Client: The target is a thioredoxin family protein from Rhodobacterales, and a 68-residue minibinder covers a face of it made of helix surface, exposed strand and loops. What does that face offer the binder?

Target: MRNVIRLLGIGLALSAGAAWAEVRLVMAEQVGCAYCERWDDEIAEIYPKTGEGQAAPLLRYDIHSGTPASFELARPVNFTPTFILVVDGQEVNRIEGYPGEDFFWGLLGMMLERAEVPVVPAQPAGAEANG

Starting binder: QKSKEEIRKEIEELLKKEVGATEEELALFRRFFEVYKDMPFKSDEQAIDFILRQFKLFLSLWRWSRSR

Predicted complex (target, then binder):
């Protein structure tokens, strides 16, 4: 009898997985929406370059195409634009309409802070090349 | 049909009455109102309700932020 079972002690490394929330800023929009166009003109290009935009990447949907299945609204969208902060697929707060640059950034920043979403300073272009 | 200034003043009175808005907070409201006043509301009542609700959201977060 020469079958000695040699168990290589593969230590079970219990990696505590980094628990992070999936965060999106959802923009409900529609064709012909003047305040949607104003947000596009004033904010859209810079948004992904900001700490807020990197913490809550934008997801757009057209209200006439139905709500995407990837998240749940707390209530119907009745105005465009509407900006919905979604954490792990659940609406936690929203901005109805577009209140201009200063109030938009102020509201978004406070909503992220209240939801305990970390916001770090934006990285220079090319510094966050991480697929 | 109310003028935009009449709508603004009515919302300011509601803010003072309903949430005890201070003069500093009403100054913030006047800037906030300038952006929303031209939205295509269907009635004065819709305009008042919408703008009041949006500023109450802002004010709630702003007061919370300052208390931290």
């Amino acid at each position: 009898m020469r079958n000695v079972i040699r168990l290589l002690g593969i230590g079970l490394a219990l990696s505590a997985g980094a628990a992070w929330a999936e965060v999106r800023l959802v923009m409900a929009e529609q064709v012909g929406c003047a305040y949607c166009e104003r947000w596009d003109d004033e904010i859209a290009e810079i948004y992904p370059k900001t700490g807020e935009g990197q913490a809550a990447p934008l997801l757009r949907y057209d209200i006439h195409s139905g709500t995407p299945a990837s998240f749940e609204l707390a209530r119907p969208v009745n105005f465009t634009p509407t900006f919905i902060l979604v954490v792990d697929g659940q609406e936690v707060n929203r901005i109805e309409g577009y209140p201009g640059e200063d109030f938009f950034w102020g509201l978004l920043g406070m909503m992220l802070e209240r939801a305990e979403v970390p916001v770090v300073p934006a990285q220079p272009a090319g510094a966050e090349a991480n697929g | 049909q109310k003028s935009k200034e009449e709508i603004r003043k009515e919302i300011e009175e509601l803010l003072k009455k309903e949430v005890g808005a201070t003069e500093e907070e009403l100054a913030l409201f006047r800037r906030f109102f300038e952006v929303y006043k031209d939205m295509p509301f269907k009635s004065d009542e819709q305009a008042i309700d919408f703008i009041l609700r949006q500023f109450k959201l802002f004010l709630s977060l702003w007061r919370w932020s300052r208390s931290r």

Consultant: It has three zones. The target's F103, L107, M110 and M111 form a greasy helical patch. Its N93, R94 and E96 offer polar groups along a strand, and Y35, F79, Y98 and P99 add rings and loop surface. The starting binder lays F58 and L61 on the patch, points R53 and Q54 at E96, and sets Y36 against the loop around P99. All of this is computed, not measured: structures come from a prediction model, and each edit is judged by how the model rates its interface against that of the current lead.

Client: Trial 1 pairs R31V with Y36F, both on helix 2. What happens?

Consultant: The modelled interface deteriorates, so the start remains the current lead. R31 has a salt bridge with the target's D102 and touches F103; V31 keeps only F103. Y36 hydrogen-bonds to the backbone of E96 and lies against G97, Y98 and P99; F36 keeps the loop contacts without the bond. Lost polar contacts may explain the drop, but the pair can't be separated.

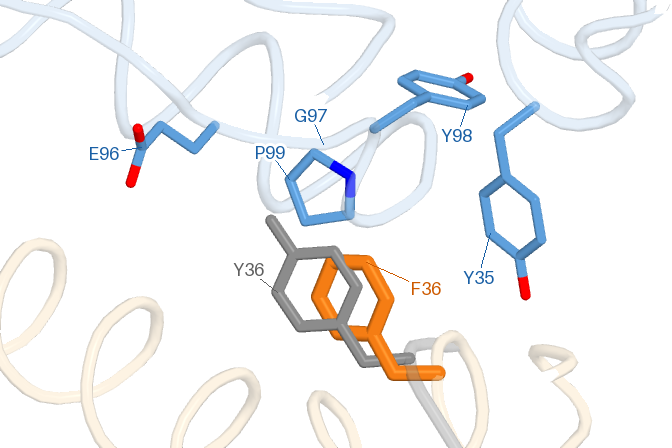
Y36F beside target residues Y35, E96, G97, Y98 and P99, with the old side chain gray, the new one orange and the target blue. The close-ups each come from a single predicted structure, whose polar contacts are dashed; only those that persist from model to model count as bonds in the text.

Client: Trial 2 combines Y36V with W64Y, near the end of helix 3. How does it fare?

Consultant: The modelled interface deteriorates sharply, and the lead is unchanged. Y36 loses its ring, while W64, which rests on the target's E113 and R114, becomes a smaller aromatic. The model no longer places the binder dependably, so the new contacts can't be read. Valine's small size probably suits the loop poorly, though W64Y may share the blame.

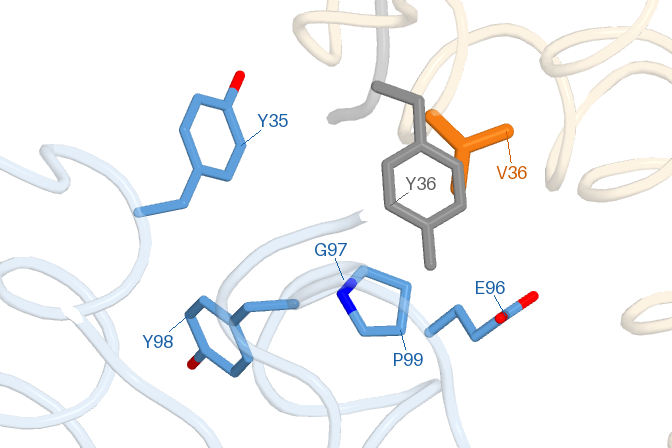
Y36V beside target residues Y35, E96, G97, Y98 and P99.

Client: Trial 3 makes L57A and L61K, both on helix 3. What changes?

Consultant: Again the modelled interface deteriorates sharply, and neither edit is kept. L57 meets the target's L107, whereas A57 has no lasting contact. L61 sits on M110; K61 spreads over L107, M110 and M111. Putting a charge among greasy side chains is a likely cost. Q54 also loses its bond to the backbone of E96.

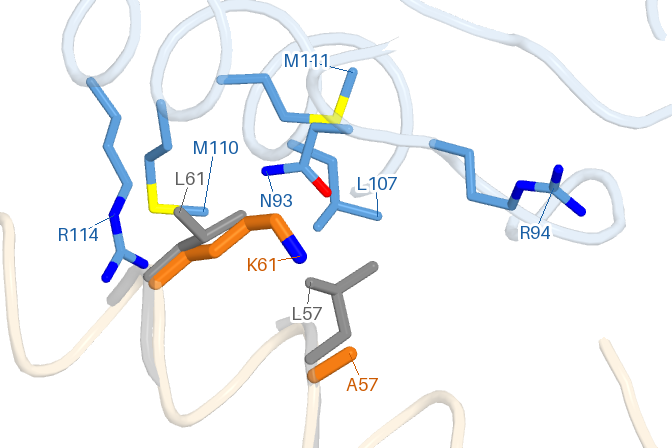
L57A and L61K near target residues N93, R94, L107, M110, M111 and R114.

Client: Trial 4 tests L28F on helix 2 with F58R on helix 3. And the result?

Consultant: A sharp deterioration of the modelled interface; the lead stays put. L28 only grazes the target's F103, but F58 lies across F103, L107 and M110. With both edits in place, the prediction gives no reliable docking to interpret. A charged arginine in that greasy patch is the likelier problem, though L28F isn't tested alone.

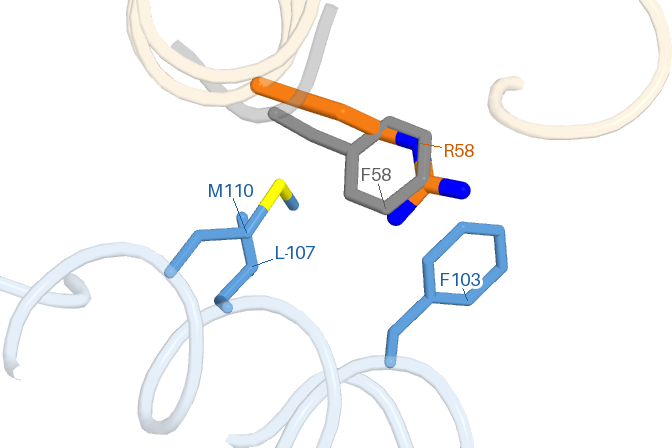
F58R near target residues F103, L107 and M110.

Client: Trial 5 is F50Q plus W64Y, both on helix 3. What does the model say?

Consultant: The modelled interface deteriorates sharply, so both edits are dropped. F50 touches the target's F79 and E96; Q50 keeps only F79. Y64 has no lasting contact where W64 covers E113 and R114. Q54 also loses its side-chain contacts with E96, and small gains by Y36, M39 and L57 don't compensate. Less aromatic surface is a plausible reason.

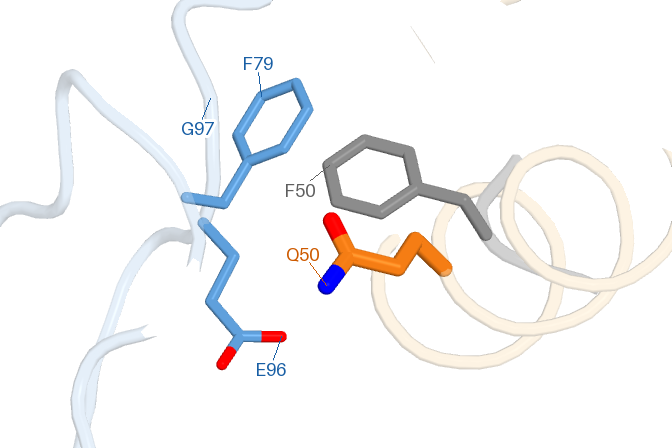
F50Q near target residues F79, E96 and G97.

Client: Trial 6 joins F32Q on helix 2 to L57I on helix 3. What follows?

Consultant: The lead survives unchanged, because the modelled interface deteriorates sharply. Q32 still reaches the target's P99 and F103, as F32 does, while I57 loses L57's contact with L107. A polar side chain is probably a poorer neighbor for F103 than an aromatic ring, but the two edits can't be weighed separately.

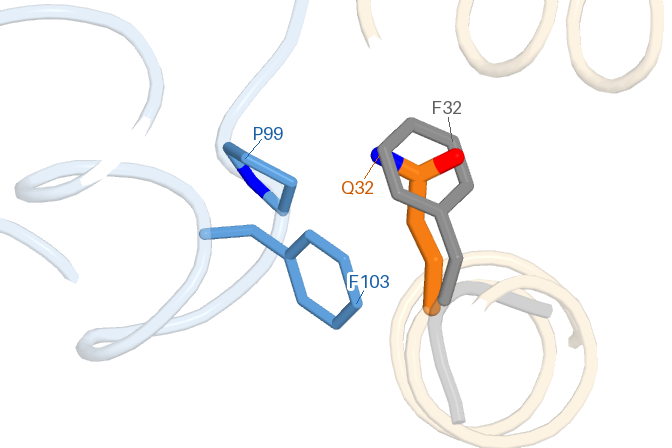
F32Q near target residues P99 and F103.

Client: Trial 7 takes F41E, in the loop between helices, with Q54Y on helix 3. How does it come out?

Consultant: The modelled interface deteriorates sharply, and neither edit carries forward. F41 touches the target's F79; Q54 hydrogen-bonds to E96 through both its side chain and its backbone. After the edits the binder's position is too uncertain for contacts to be trusted. Trading a ring for a charge beside F79 may hurt, as may the bulk of Y54.

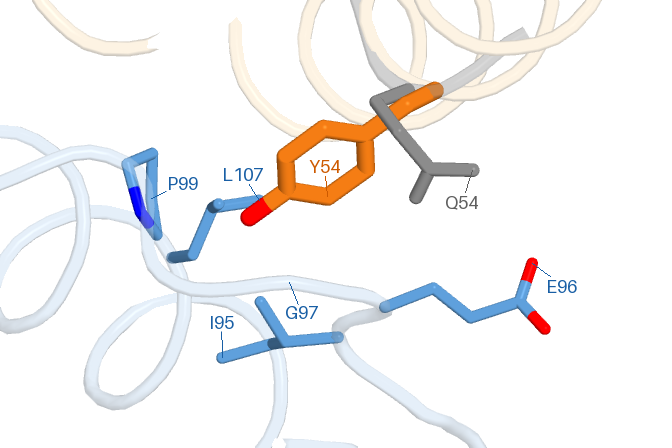
Q54Y laid onto the earlier design's pose, near target residues I95, E96, G97, P99 and L107.

Client: Trial 8 combines R31K with L61A. What is the effect?

Consultant: The modelled interface deteriorates sharply; the starting design still leads. R31 pairs with the target's D102 and touches F103, and L61 rests on M110. The model finds no trustworthy arrangement for the edited pair. Since lysine keeps the positive charge, the smaller greasy surface of A61 is a reasonable suspect, but not a proven one.

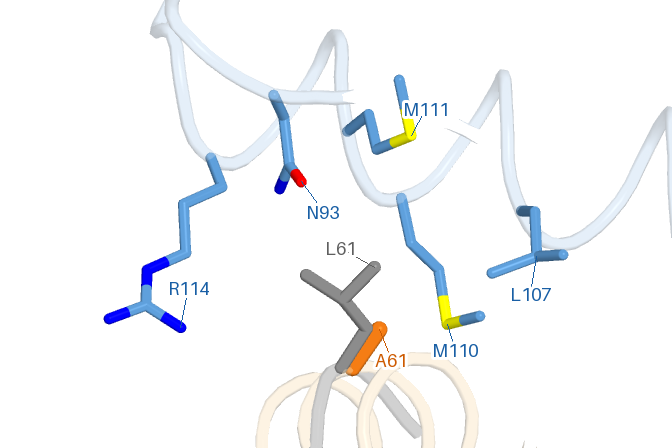
L61A laid onto the earlier design's pose, near target residues N93, L107, M110, M111 and R114.

Client: Trial 9 sets Y36F beside L28Y, both on helix 2. Where does that land?

Consultant: The modelled interface holds level, and the current lead is retained. F36 gives up the bond to the backbone of the target's E96 but still covers G97, Y98 and P99. Y28 grazes F103 much as L28 does. R31 even loses its salt bridge with D102. The ring at position 36 probably matters more than its hydroxyl.

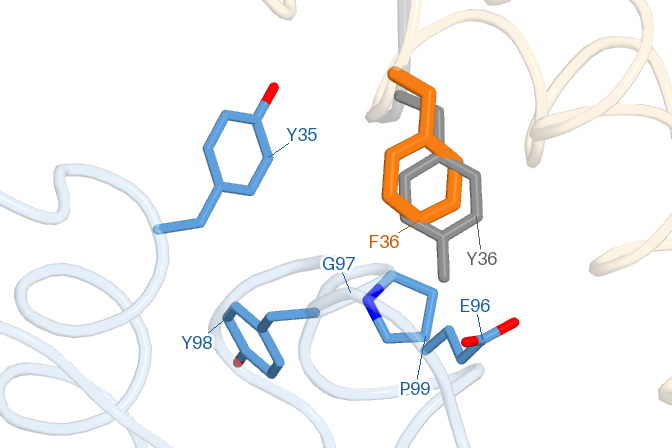
Y36F, here from the pairing with L28Y, near target residues Y35, E96, G97, Y98 and P99.

Client: Trial 10 keeps Y36F but pairs it with F58K. What now?

Consultant: The modelled interface deteriorates sharply, leaving the lead as it was. F58 covers the target's F103, L107 and M110, and Y36 lies on the loop; with both edited, neither contact set can be read from the unsettled prediction. Because Y36F is tolerated beside L28Y, suspicion falls on the charged K58 in a greasy patch.

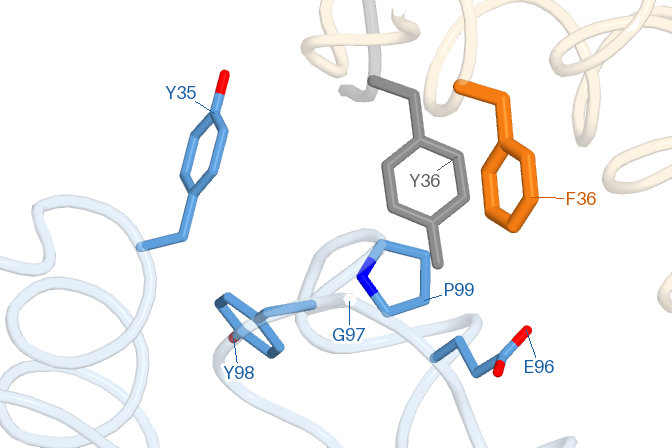
Y36F, here from the pairing with F58K, near target residues Y35, E96, G97, Y98 and P99.

Client: Trial 11 puts F50Y and L57R together on helix 3. Does the model rate it higher or lower?

Consultant: Lower: the modelled interface deteriorates sharply, and the edits are discarded. Y50 keeps the target's F79 and gains a bond to the backbone of E96, in place of F50's packing there. R57 leaves L107 for hydrogen bonds to N93 and the backbone of R94. It also comes near the target's R75, and that repulsion between like charges may outweigh the new bonds.

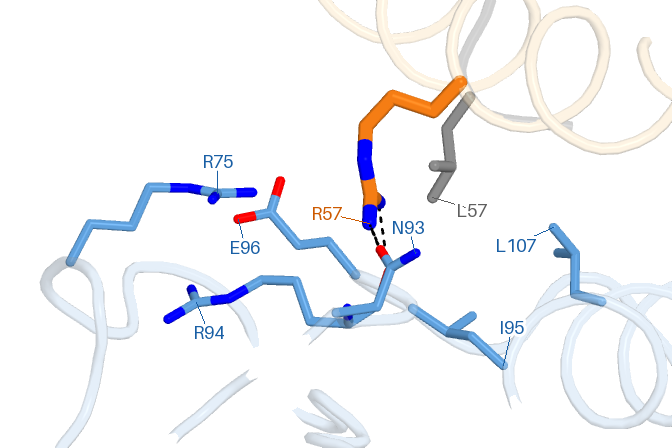
L57R near target residues R75, N93, R94, I95, E96 and L107.

Client: Trial 12 is L28K on helix 2 with Q54I on helix 3. What is the verdict?

Consultant: The modelled interface deteriorates sharply, so the start still leads. I54 touches the target's E96 but has neither of Q54's hydrogen bonds, as its side chain can't form them. That is a likely cost beside a charged residue. K28 grazes F103 as before, while R31 loses its bridge to D102.

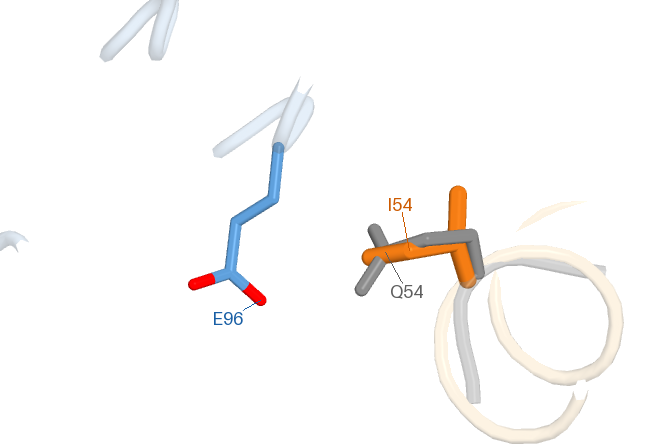
Q54I near target residue E96.

Client: Trial 13 swaps two helix 3 side chains: Q54N and L57Q. What results?

Consultant: The modelled interface improves, and both edits enter the current lead. N54 keeps a hydrogen bond to the target's E96, though not the one to its backbone. Q57 trades L57's contact with L107 for hydrogen bonds to N93 and the backbone of R94. An uncharged polar side chain plausibly suits this strand, but the gain belongs to the pair.

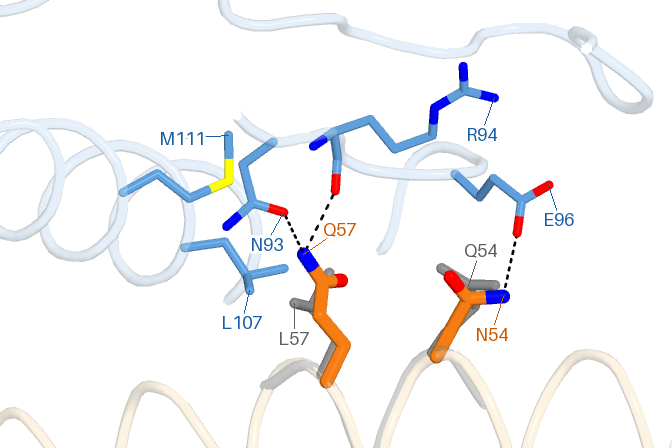
Q54N and L57Q near target residues N93, R94, E96, L107 and M111.

Client: On that lead, trial 14 makes R53K and W64F, both on helix 3. How does it compare?

Consultant: The modelled interface deteriorates sharply, and N54 and Q57 remain the only changes carried. Yet K53 keeps the salt bridge to the target's E96, and F64 still covers E113 and R114. F32 loses P99 and Y36 loses Y35, while S65 gains a bond to E113. These modest shifts don't really explain so large a drop.

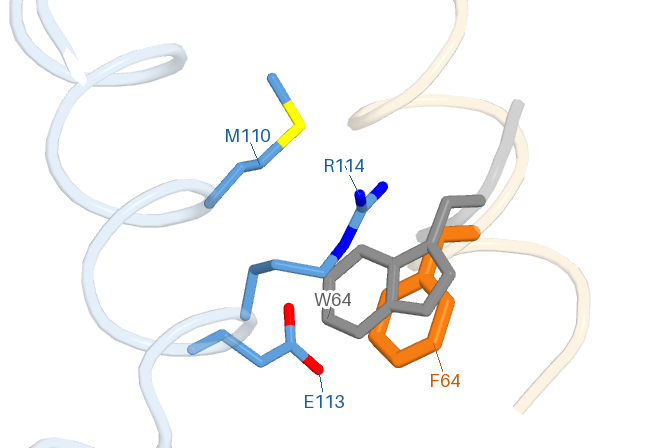
W64F near target residues M110, E113 and R114.

Client: Trial 15 brings in R31E on helix 2 and F58V on helix 3. What happens to the lead?

Consultant: It stands, as the modelled interface deteriorates sharply. E31 loses the salt bridge, now carrying the same negative charge as the target's D102, though it still touches F103. V58 reaches only L107, where F58 also covers F103 and M110. Lost charge pairing and a smaller greasy side chain could both contribute.

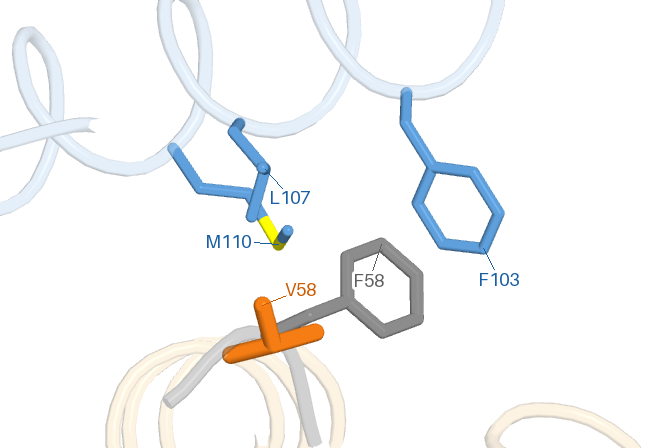
F58V near target residues F103, L107 and M110.

Client: Trial 16 combines F32N on helix 2 with R53L on helix 3. What does the prediction show?

Consultant: The modelled interface deteriorates sharply; neither edit is adopted. N32 just brushes the target's F103 and loses P99. L53 retains only a faint touch on E96, where R53 makes a salt bridge. Y36 also lets go of Y35 and Y98. The loss of both a ring and a charge pair is a sensible explanation, without a way to divide it.

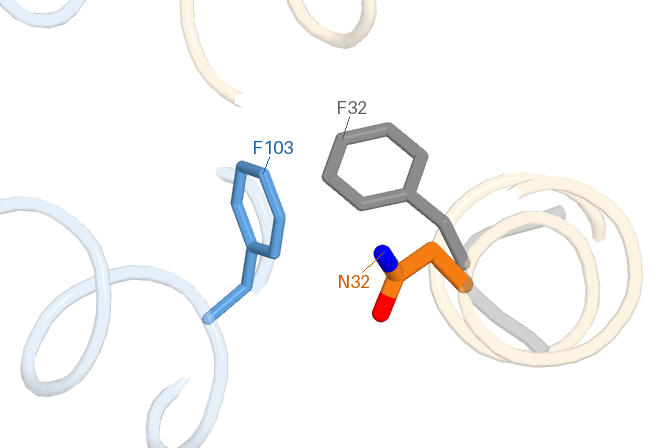
F32N near target residue F103, with the old binder laid onto the new pose.

Client: Trial 17 alters V35E at helix 2 and M39F in the loop after it. What does that do?

Consultant: The modelled interface improves, so E35 and F39 join N54 and Q57 in the current lead. V35 touches the target's P99; E35 also reaches G100 and forms a salt bridge with R38. Its backbone bonds to Y35 and now R38. F39 keeps M39's contact with Y35 and adds F79. Opposite charges and a larger aromatic surface plausibly help, but the edits arrive together.

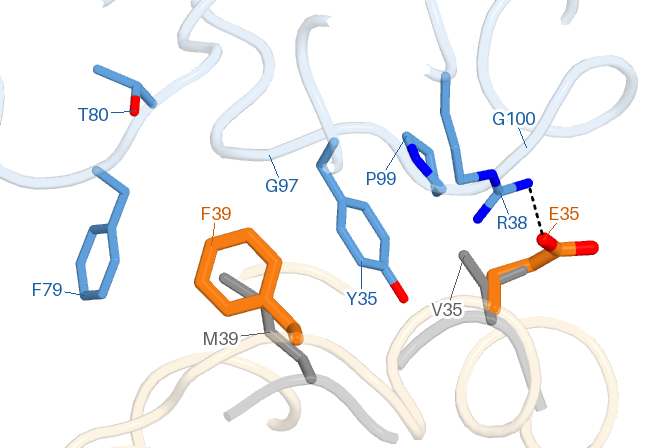
V35E and M39F near target residues Y35, R38, F79, T80, G97, P99 and G100.

Client: Trial 18 changes F39D in that loop and F58L on helix 3. Where does the design go?

Consultant: The modelled interface deteriorates, and the lead keeps F39 and F58. D39 has no lasting contact, whereas F39 covers the target's Y35 and F79. L58 holds F103 and L107 but loses M110. Y36 also loses its contacts with Y98. A small charged side chain is probably a poor replacement beside two aromatic rings, though F58L may add to the loss.

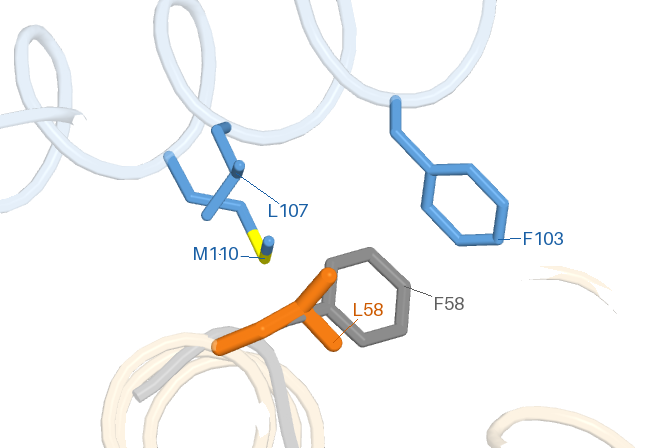
F58L near target residues F103, L107 and M110.

Client: Which design is best overall, then?

Consultant: The lead from trial 17, carrying V35E, M39F, Q54N and L57Q. Its modelled interface is far better than the starting design's, and the model is confident in it. Whether it binds in reality is unknown.

Final binder: QKSKEEIRKEIEELLKKEVGATEEELALFRRFFEEYKDFPFKSDEQAIDFILRNFKQFLSLWRWSRSR

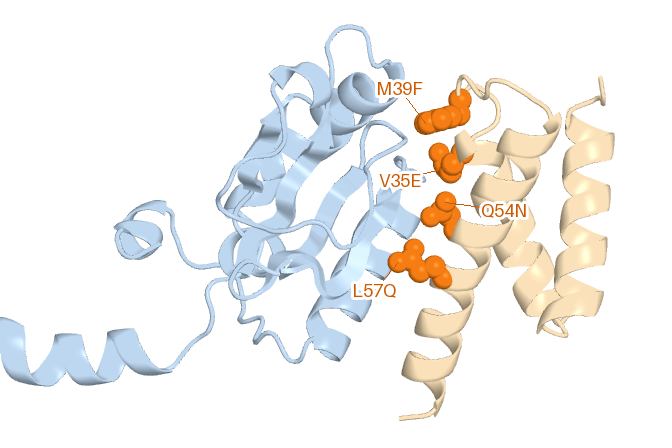
The whole final complex, with the target pale blue, the binder pale orange and the side chains that differ from the start as orange spheres.

Client: What does this target want from a binder?

Consultant: The predictions favor a greasy anchor on the target's F103, L107 and M110. Phenylalanine suits binder position 58: arginine, lysine, valine and leucine all appear in designs that fare worse. Leucine at 61 also looks worth keeping, as do the phenylalanines at 32, 41 and 50, and W64. Each was only tested alongside another edit, and the contacts don't explain W64F's result.

Around the target's E96, they favor a positive charge at 53 and a compact polar side chain at 54. Position 57, facing N93 and R94, favors uncharged glutamine over the alanine, isoleucine or arginine tried; a positive charge there comes close to R75.

On the loop side, position 36 seems to need an aromatic ring more than a hydroxyl. Glutamate at 35 can pair with the target's R38, and phenylalanine at 39 can cover Y35 and F79. R31 is less certain: its replacements all sit in worse designs, yet its salt bridge disappears in trial 9 without a penalty.

What to avoid, on these predictions, is charge on the greasy patch, small or charged side chains in place of the loop-facing rings, and a greasy side chain where E96 is met by polar or charged ones. Because every trial changes two residues, these are preferences to test one at a time, not settled rules.